The target is a DUF2642 domain-containing protein from Paenibacillus. Its binding site lies mostly on beta strands, with a loop and a helical residue also taking part. The binder is an antibody Fv.

Target sequence: MNQPYAVQPQPIFEVQPFVVQALQSLLGQTLVLETPRGSVSGALKDVKPDHVVVHGTDGNLYFVAVCHIIWIMPVK

Starting binder: VH: EVQLVQSGAEVKKPGASVKVSCKASGYTFTDYMMHWVRQAPGQGLEWIGYIVPEYDFTTYARKFQGRVTMTADTSTSTVYMELSSLRSEDTAVYYCARSNLFPLRGIEYWGQGTLVTVSS VL: DVQVTQSPSSLSASVGDRVTITCRSSQSIDADNGDISLSWYLHKPGKAPQLLIYEISNRASGVPDRFSGSGSGTDFTLTISSLQPEDFATYYCQQESYSSSTFGQGTKVEIK

Predicted complex (target, then binder):
């Protein structure tokens, strides 16, 4: 049995954002991130617990909060 | 304690270049970004650009594009700003200044400033 | 490119006065995402600038609560509720983003 029901009370994170796991697998690749303020396109430079870093196709560096990512589109 | 220690004052002739150093201590150098800001005599603060050592990324103000280069040496925790084709209006005190990488929270730690004088 | 304009360029005031400085941005500033900040600085001759306010209204560490920032959209205000002798200085607003940054031209607060 590998479930936490039998341990002392601790914070349980029921849901890891699937978005973070997907982003980790895309590190170094080009992608499009959709946010409420629009799309960010570029190379995924870093994945942090609360944000990601994208070197945009426009030459800018973008810091996007994970909680603002609506969807991710890998670009080949 | 966060400290930013800049190189000493410089006197240059028009057309020359100057390279100012900024040695950082008291924090993890690659977790932050470094700005350069100047103030000419009788003038306000003027942003020159920033470098993000972790991602080897720079951005410069449009006015300085083509004349400024910022570099970082992570082994010595030092940032450099080189300004070329100097003119008399480049006479100013030049500051390095550290800011948070994300979220942006203003520029909280400043070096002591470096006076660069450009005169014939 | 975003431009910011301060007013007034200078003012005279006495210790204890309420001082208000305004900053107008050429574009609306939305600070919700952490990628844009509107900040205020104090600068005295011979010293490095000091951050007072970031993200429109947050006081930086160690800044007295007589300093407050407010505003939205394109219009922003720094208020000093009761001017102290150490507050005679030049004040700058700054719009900061990852693509560019601009300081206002400054407001010199002088003793009356």
């Amino acid at each position: 049995m590998n479930q936490p029901y039998a341990v002392q009370p601790q914070p349980i994170f029921e849901v890891q954002p699937f978005v973070v796991q997907a982003l980790q697998s895309l590190l170094g690749q080009t992608l499009v991130l959709e946010t409420p303020r629009g799309s960010v396109s570029g190379a995924l430079k870093d994945v942090k617990p609360d944000h990601v870093v994208v070197h945009g196709t426009d030459g800018n560096l973008y810091f996007v909060a994970v909680c603002h990512i609506i969807w991710i589109m890998p670009v080949k | 304690e966060v400290q930013l220690v800049q190189s000493g004052a410089e006197v240059k002739k028009p057309g020359a270049s100057v390279k100012v150093s900024c040695k950082a201590s008291g924090y993890t150098f690659t977790d932050y970004m470094m700005h350069w800001v100047r103030q000419a005599p009788g003038q306000g603060l003027e942003w020159i650009g920033y470098i993000v050592p972790e991602y080897d990324f720079t951005t410069y103000a449009r006015k300085f594009q083509g004349r400024v280069t910022m570099t970082a040496d992570t082994s010595t925790s030092t940032v450099y700003m080189e300004l070329s084709s100097l003119r008399s209006e480049d006479t100013a005190v030049y500051y390095c200044a550290r800011s948070n990488l994300f979220p942006l929270r203003g520029i909280e730690y400043w070096g002591q400033g470096t006076l660069v004088t450009v005169s014939s | 490119d975003v431009q910011v304009t301060q007013s007034p360029s200078s003012l005279s005031a006495s210790v204890g006065d309420r001082v208000t400085i305004t900053c107008r941005s050429s574009q609306s500033i939305d600070a919700d995402n952490g990628d844009i900040s509107l900040s205020w600085y104090l600068h005295k001759p011979g010293k490095a600038p000091q951050l007072l306010i970031y993200e429109i209204s947050n006081r930086a560490s160690g800044v007295p609560d007589r300093f407050s920032g407010s505003g939205s959209g394109t219009d922003f205000t720094l208020t000093i509720s009761s001017l102290q002798p150490e507050d005679f200085a030049t004040y700058y607003c700054q719009q900061e983003s990852y693509s560019s940054s601009t300081f206002g031209q400054g407001t010199k607060v002088e003793i009356k």

Residues are numbered sequentially along each chain, without an antibody numbering scheme. At the start, target Phe63 is surrounded by heavy-chain Tyr55, Leu101 and Phe102 and light-chain Tyr98, while target Asp46 and Arg37 offer charged partners. Every structure here, and every gain, loss or neutral effect, is computed rather than measured. Each mutant is compared with the parent sequence, meaning the best design so far.

## Mutant 1

With tyrosine in place of heavy-chain Leu101, methionine in place of heavy-chain Phe102 and threonine in place of light-chain Ser99, the binder's hold is predicted to loosen. Both heavy-chain positions keep their partners, and the threonine settles against target Asn60 and Tyr62, so the contacts do not explain the loss.

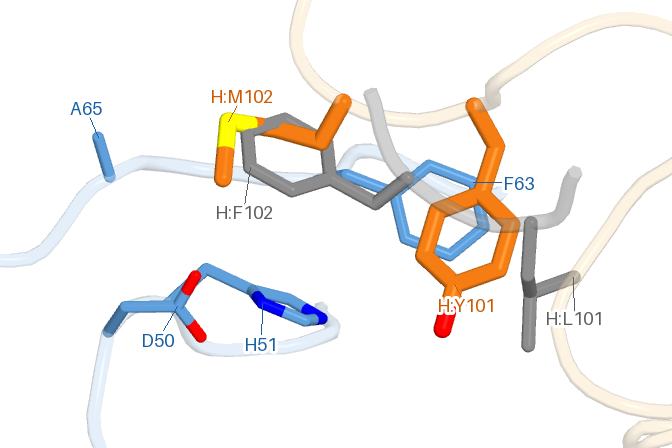
Heavy-chain Tyr101 and Met102 near target His51, Phe63 and Ala65, with old side chains gray, new ones orange and target residues blue. Only one of the repeated predictions is pictured each time, with dashes for its possible hydrogen bonds; the text follows the consensus of the predictions, so the two can differ.

## Mutant 2

Consider tyrosine in place of heavy-chain Phe57, glutamate in place of heavy-chain Phe102 and proline in place of light-chain Asp30. Together they badly hurt predicted binding, and no reliable complex emerges. Heavy-chain Phe102 normally lies against target His51, Phe63 and Ala65, a largely nonpolar patch that may resist a charge, though the other edits could share the blame.

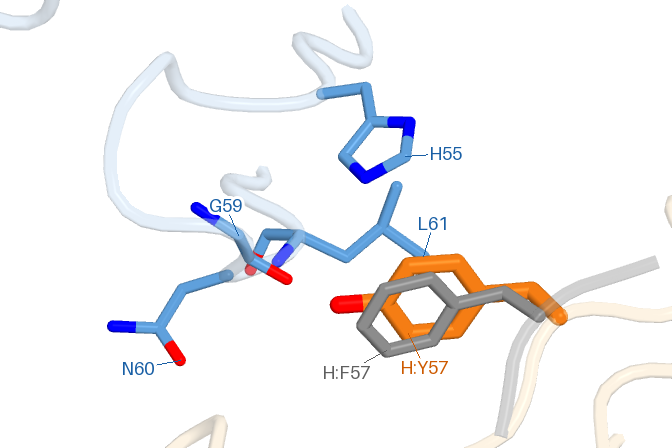
Tyrosine in place of heavy-chain Phe57, overlaid on the parent's pose near target Asn60 and Leu61.

## Mutant 3

Per the model, phenylalanine in place of heavy-chain Tyr55 impairs recognition. The ring still meets target Asp46 and Val53 and now reaches Lys45, but loses its contact with Phe63 and its hydrogen bond to Asp46. Since only the hydroxyl is removed, that bond probably matters.

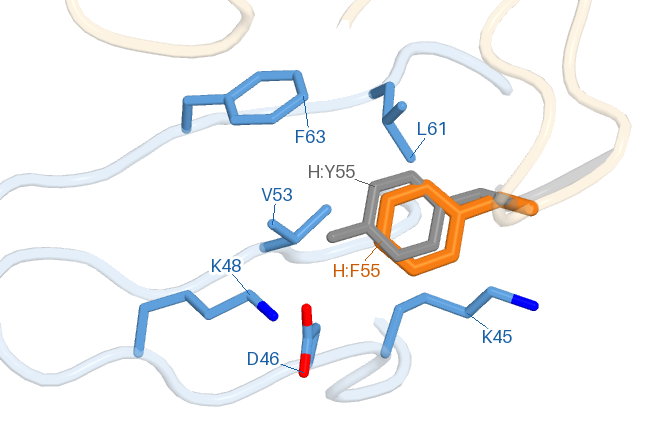
Phenylalanine in place of heavy-chain Tyr55, near target Lys45, Asp46 and Val53.

## Mutant 4

Once histidine is in place of heavy-chain Phe57, predicted affinity is higher. It rests on target Asn60 and Leu61 as phenylalanine does, and heavy-chain Val52 now reaches target Leu61 too. A smaller, more polar ring may better suit this partly polar spot. The edit joins the parent sequence.

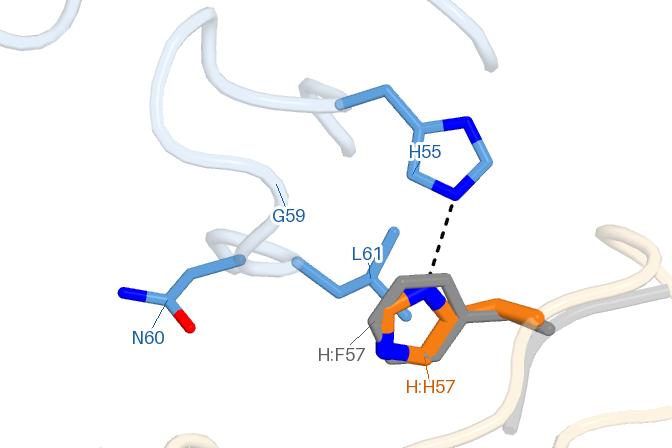
Histidine in place of heavy-chain Phe57, near target Asn60 and Leu61.

## Mutant 5

Tryptophan in place of light-chain Asn33 is computed to be favorable. It gives up a hydrogen bond to target His68, but stays against Arg37 and His68 and extends over Thr35 and Pro36. The broad ring's packing apparently outweighs the lost bond. This edit is also carried forward.

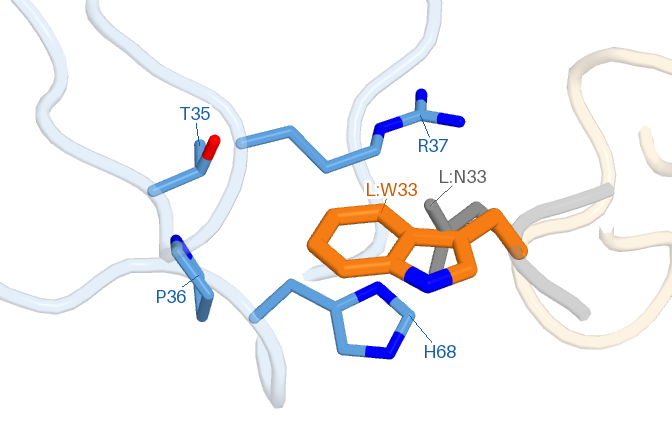
Tryptophan in place of light-chain Asn33, near target Thr35, Pro36, Arg37 and His68.

## Mutant 6

With leucine in place of heavy-chain Phe102, modelled engagement is comparable to that of the parent sequence. Leucine covers the same target residues, His51, Phe63 and Ala65, suggesting that this patch does not require an aromatic ring. The parent sequence keeps phenylalanine.

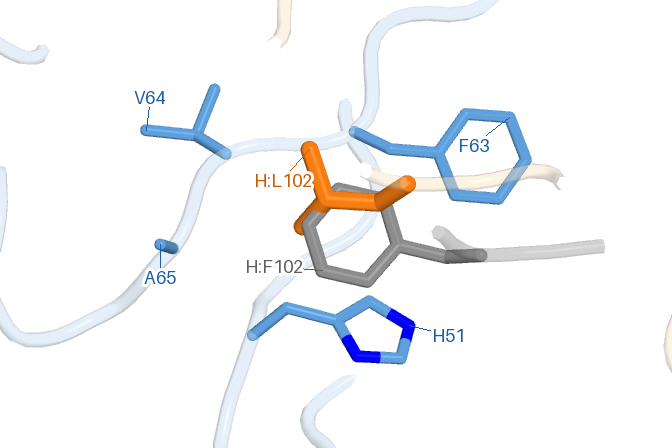
Leucine in place of heavy-chain Phe102, near target His51, Phe63 and Ala65.

## Mutant 7

Given isoleucine in place of heavy-chain Phe102, phenylalanine in place of light-chain Asp35 and leucine in place of light-chain Tyr98, the hold is expected to loosen sharply. The binder cannot be placed with confidence. Losing the aspartate's salt bridge to target Arg37, or the tyrosine's packing against target Phe63, is a plausible cause, but neither is isolated.

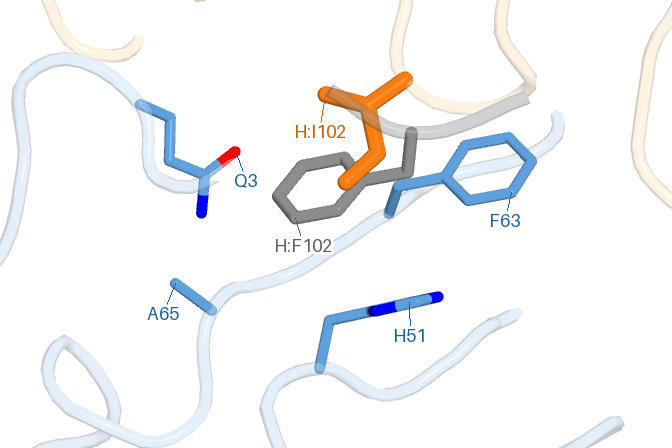
Isoleucine in place of heavy-chain Phe102, near target His51, Phe63 and Ala65.

## Mutant 8

Take three heavy-chain edits: leucine in place of Val52, isoleucine in place of Tyr55 and serine in place of Phe102. They greatly hurt predicted binding and leave the arrangement uncertain. Two rings that flank target Phe63 disappear, along with the hydroxyl that bonds to target Asp46, which may strip too much from the interface.

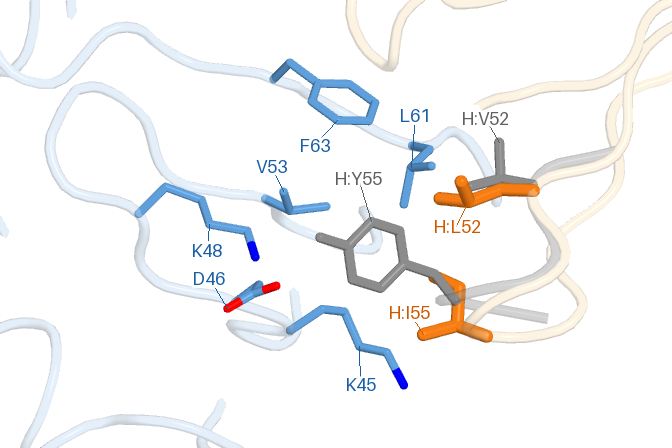
Heavy-chain Leu52 and Ile55, overlaid on the parent's pose near target Asp46, Leu61 and Phe63.

## Mutant 9

Per the model, valine in place of heavy-chain Tyr55, tyrosine in place of light-chain Trp33 and valine in place of light-chain Tyr98 severely impair recognition. No dependable structure results. All three side chains shrink, presumably reducing coverage around target Asp46, Arg37 and Phe63, but their effects cannot be separated.

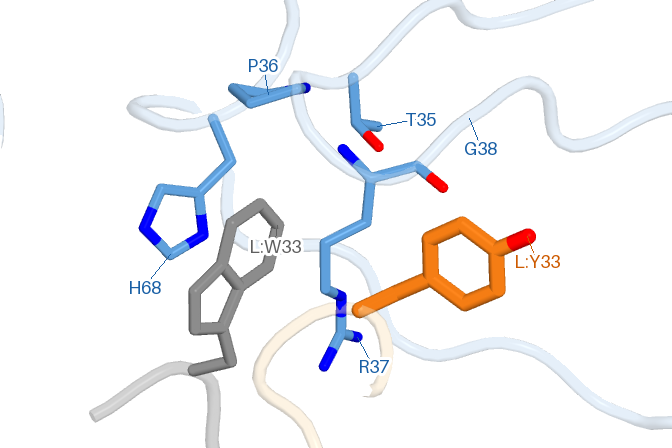
Tyrosine in place of light-chain Trp33, overlaid on the parent's pose near target Pro36, Arg37 and His68.

## Mutant 10

Once tryptophan is in place of heavy-chain Leu101, predicted affinity is lower. It stays on target Phe63 and adds a hydrogen bond to target His51. However, heavy-chain Tyr55 loses target Phe63 while gaining Leu61, and light-chain Trp33 loses target Thr35. The added bulk may unsettle its neighbors.

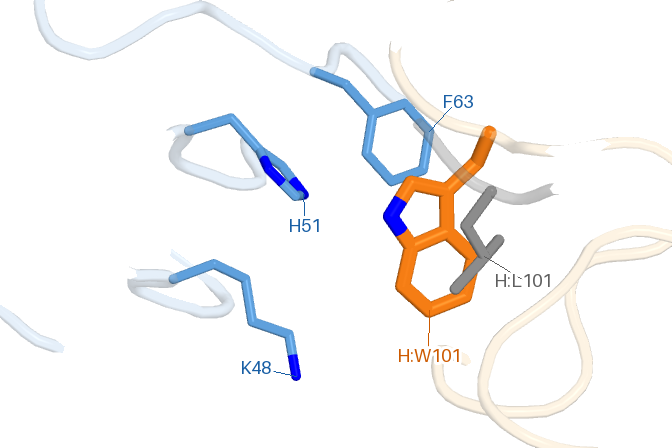
Tryptophan in place of heavy-chain Leu101, near target His51 and Phe63.

## Mutant 11

Asparagine in place of heavy-chain Tyr55 is computed to be highly unfavorable, with no trustworthy complex. Asparagine can donate hydrogen bonds, but is probably too short to reach target Asp46 while also covering Val53 and Phe63.

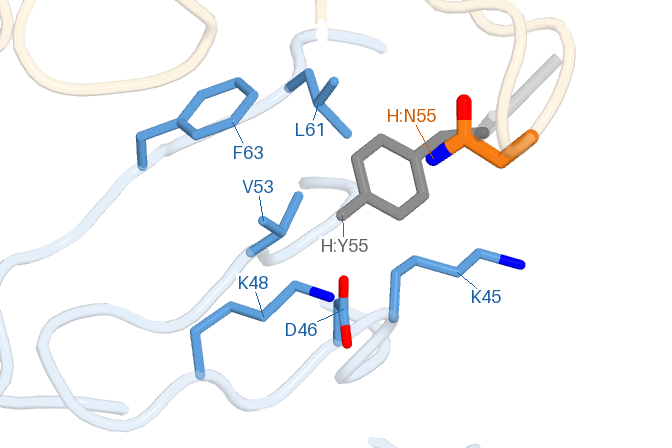
Asparagine in place of heavy-chain Tyr55, near target Asp46, Val53 and Phe63.

## Mutant 12

With phenylalanine in place of heavy-chain Leu101, modelled engagement falls far below that of the parent sequence. The new ring still touches target Phe63, and light-chain Trp33 slips off target Thr35. So small a change in contacts does not account for so large a drop.

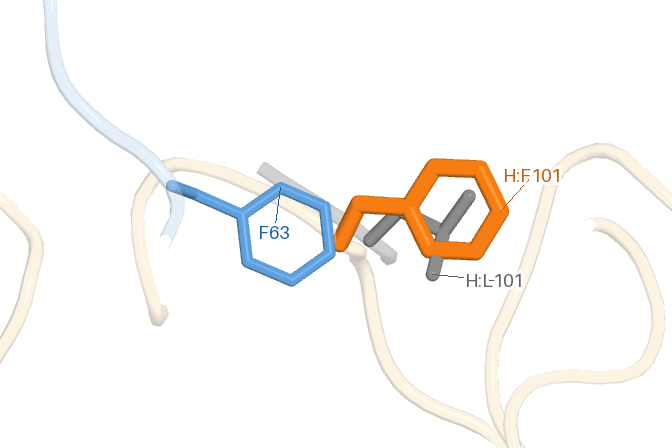
Phenylalanine in place of heavy-chain Leu101, beside target Phe63.

## Mutant 13

With glutamate in place of heavy-chain Leu101, the predicted hold stays about the same. Glutamate still lies against target Phe63, perhaps through its methylene groups. Elsewhere, heavy-chain Glu54 gains a salt bridge to target Lys48, and heavy-chain Tyr55 reaches target Leu61. The edit is not kept.

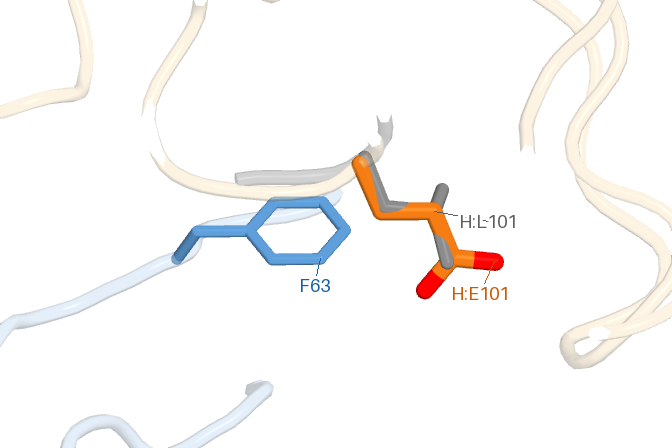
Glutamate in place of heavy-chain Leu101, beside target Phe63.

## Mutant 14

Consider glycine in place of heavy-chain Tyr55. It hurts predicted binding severely, and the model finds no convincing placement. With no side chain, this position can neither offer a hydroxyl to target Asp46 nor lay a ring over Val53 and Phe63.

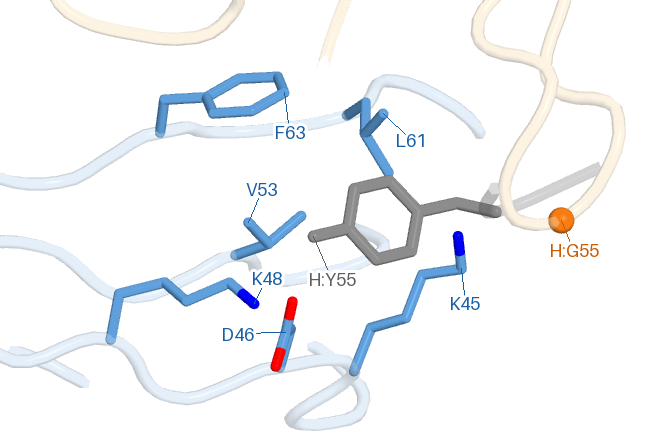
Glycine in place of heavy-chain Tyr55, near target Asp46, Val53 and Phe63.

## Mutant 15

Per the model, serine in place of heavy-chain Thr59, tryptophan in place of heavy-chain Leu101 and leucine in place of heavy-chain Phe102 enhance recognition. On the target, tryptophan meets Phe63 and hydrogen-bonds to His51, leucine covers His51, Phe63 and Ala65, and serine just grazes Asn60. Light-chain Asp35 and Ile36 gain packing against target Arg37, and heavy-chain Tyr55 against target Leu61, although light-chain Trp33 leaves target Thr35.

Alone, the tryptophan is predicted to hurt and the leucine to be neutral. The smaller leucine may make room for the larger ring, since heavy-chain Tyr55 now stays on target Phe63, but the serine could contribute too. All three edits enter the parent sequence.

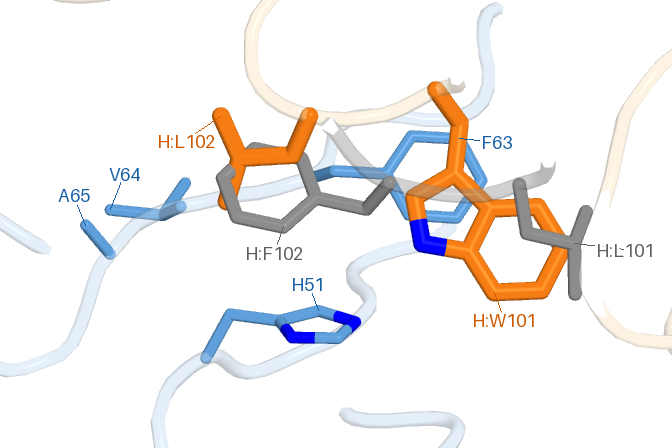
Heavy-chain Trp101 and Leu102 near target His51, Phe63 and Ala65.

## Mutant 16

Once leucine is in place of heavy-chain Tyr55, expected affinity is much lower. Leucine keeps only target Val53, losing Asp46, Leu61 and Phe63. Farther away, light-chain Asp35 and Ile36 lose packing against target Arg37, and light-chain Tyr98 loses a hydrogen bond to the backbone of target Phe63. The heavy-chain tyrosine therefore seems to help seat the whole binder.

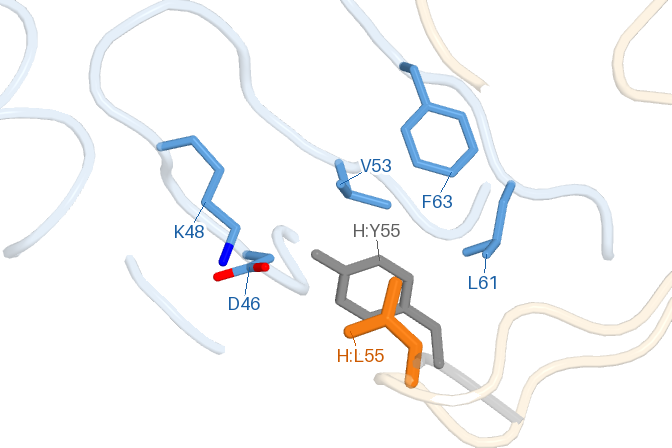
Leucine in place of heavy-chain Tyr55, near target Asp46, Val53, Leu61 and Phe63.

## Mutant 17

Leucine in place of heavy-chain Tyr55, asparagine in place of light-chain Asp35 and leucine in place of light-chain Tyr98 are computed to be strongly unfavorable, with no well-defined complex. The first edit is already very damaging alone, so the cost of removing the charge facing target Arg37 and the ring against target Tyr62 and Phe63 remains unknown.

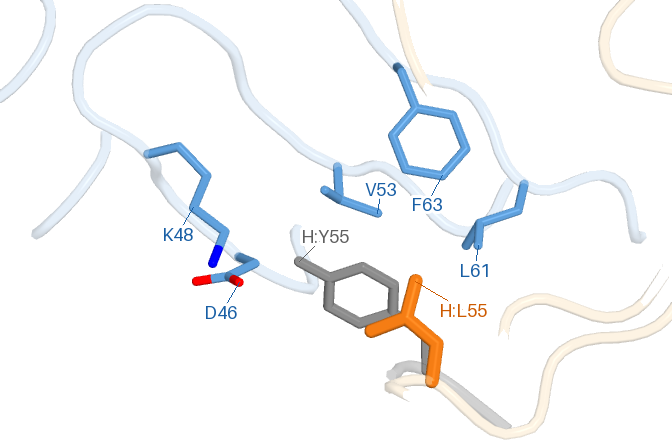
Leucine in place of heavy-chain Tyr55, overlaid on the parent's pose near target Asp46, Val53 and Phe63.

## What this target wants

The best design is mutant 15, predicted to bind far better than the start. It carries heavy-chain His57, Ser59, Trp101 and Leu102 and light-chain Trp33.

Final binder: VH: EVQLVQSGAEVKKPGASVKVSCKASGYTFTDYMMHWVRQAPGQGLEWIGYIVPEYDHTSYARKFQGRVTMTADTSTSTVYMELSSLRSEDTAVYYCARSNWLPLRGIEYWGQGTLVTVSS VL: DVQVTQSPSSLSASVGDRVTITCRSSQSIDADWGDISLSWYLHKPGKAPQLLIYEISNRASGVPDRFSGSGSGTDFTLTISSLQPEDFATYYCQQESYSSSTFGQGTKVEIK

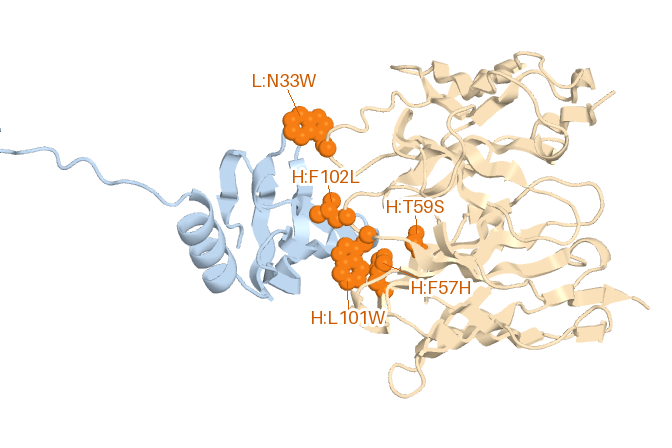
The final complex, with the target pale blue, the binder pale orange and side chains that differ from the start as orange spheres.

The predictions most clearly favor tyrosine at heavy-chain 55, whose hydroxyl bonds to target Asp46 while its ring covers Val53, Leu61 and Phe63. They also favor histidine's small polar ring at heavy-chain 57, beside target Asn60 and Leu61, and tryptophan's broad face at light-chain 33, over target Pro36, Arg37 and His68. Heavy-chain 101 and 102 appear best chosen together: tryptophan and leucine, accompanied by heavy-chain Ser59, suit the patch around target His51 and Phe63.

Light-chain Asp35, paired with target Arg37, and light-chain Tyr98, against target Tyr62 and Phe63, seem worth keeping, though neither is edited alone. The predictions argue against replacing heavy-chain Tyr55, against an aromatic residue at heavy-chain 101 as a lone edit and, less certainly, against a charged or small polar side chain at heavy-chain 102.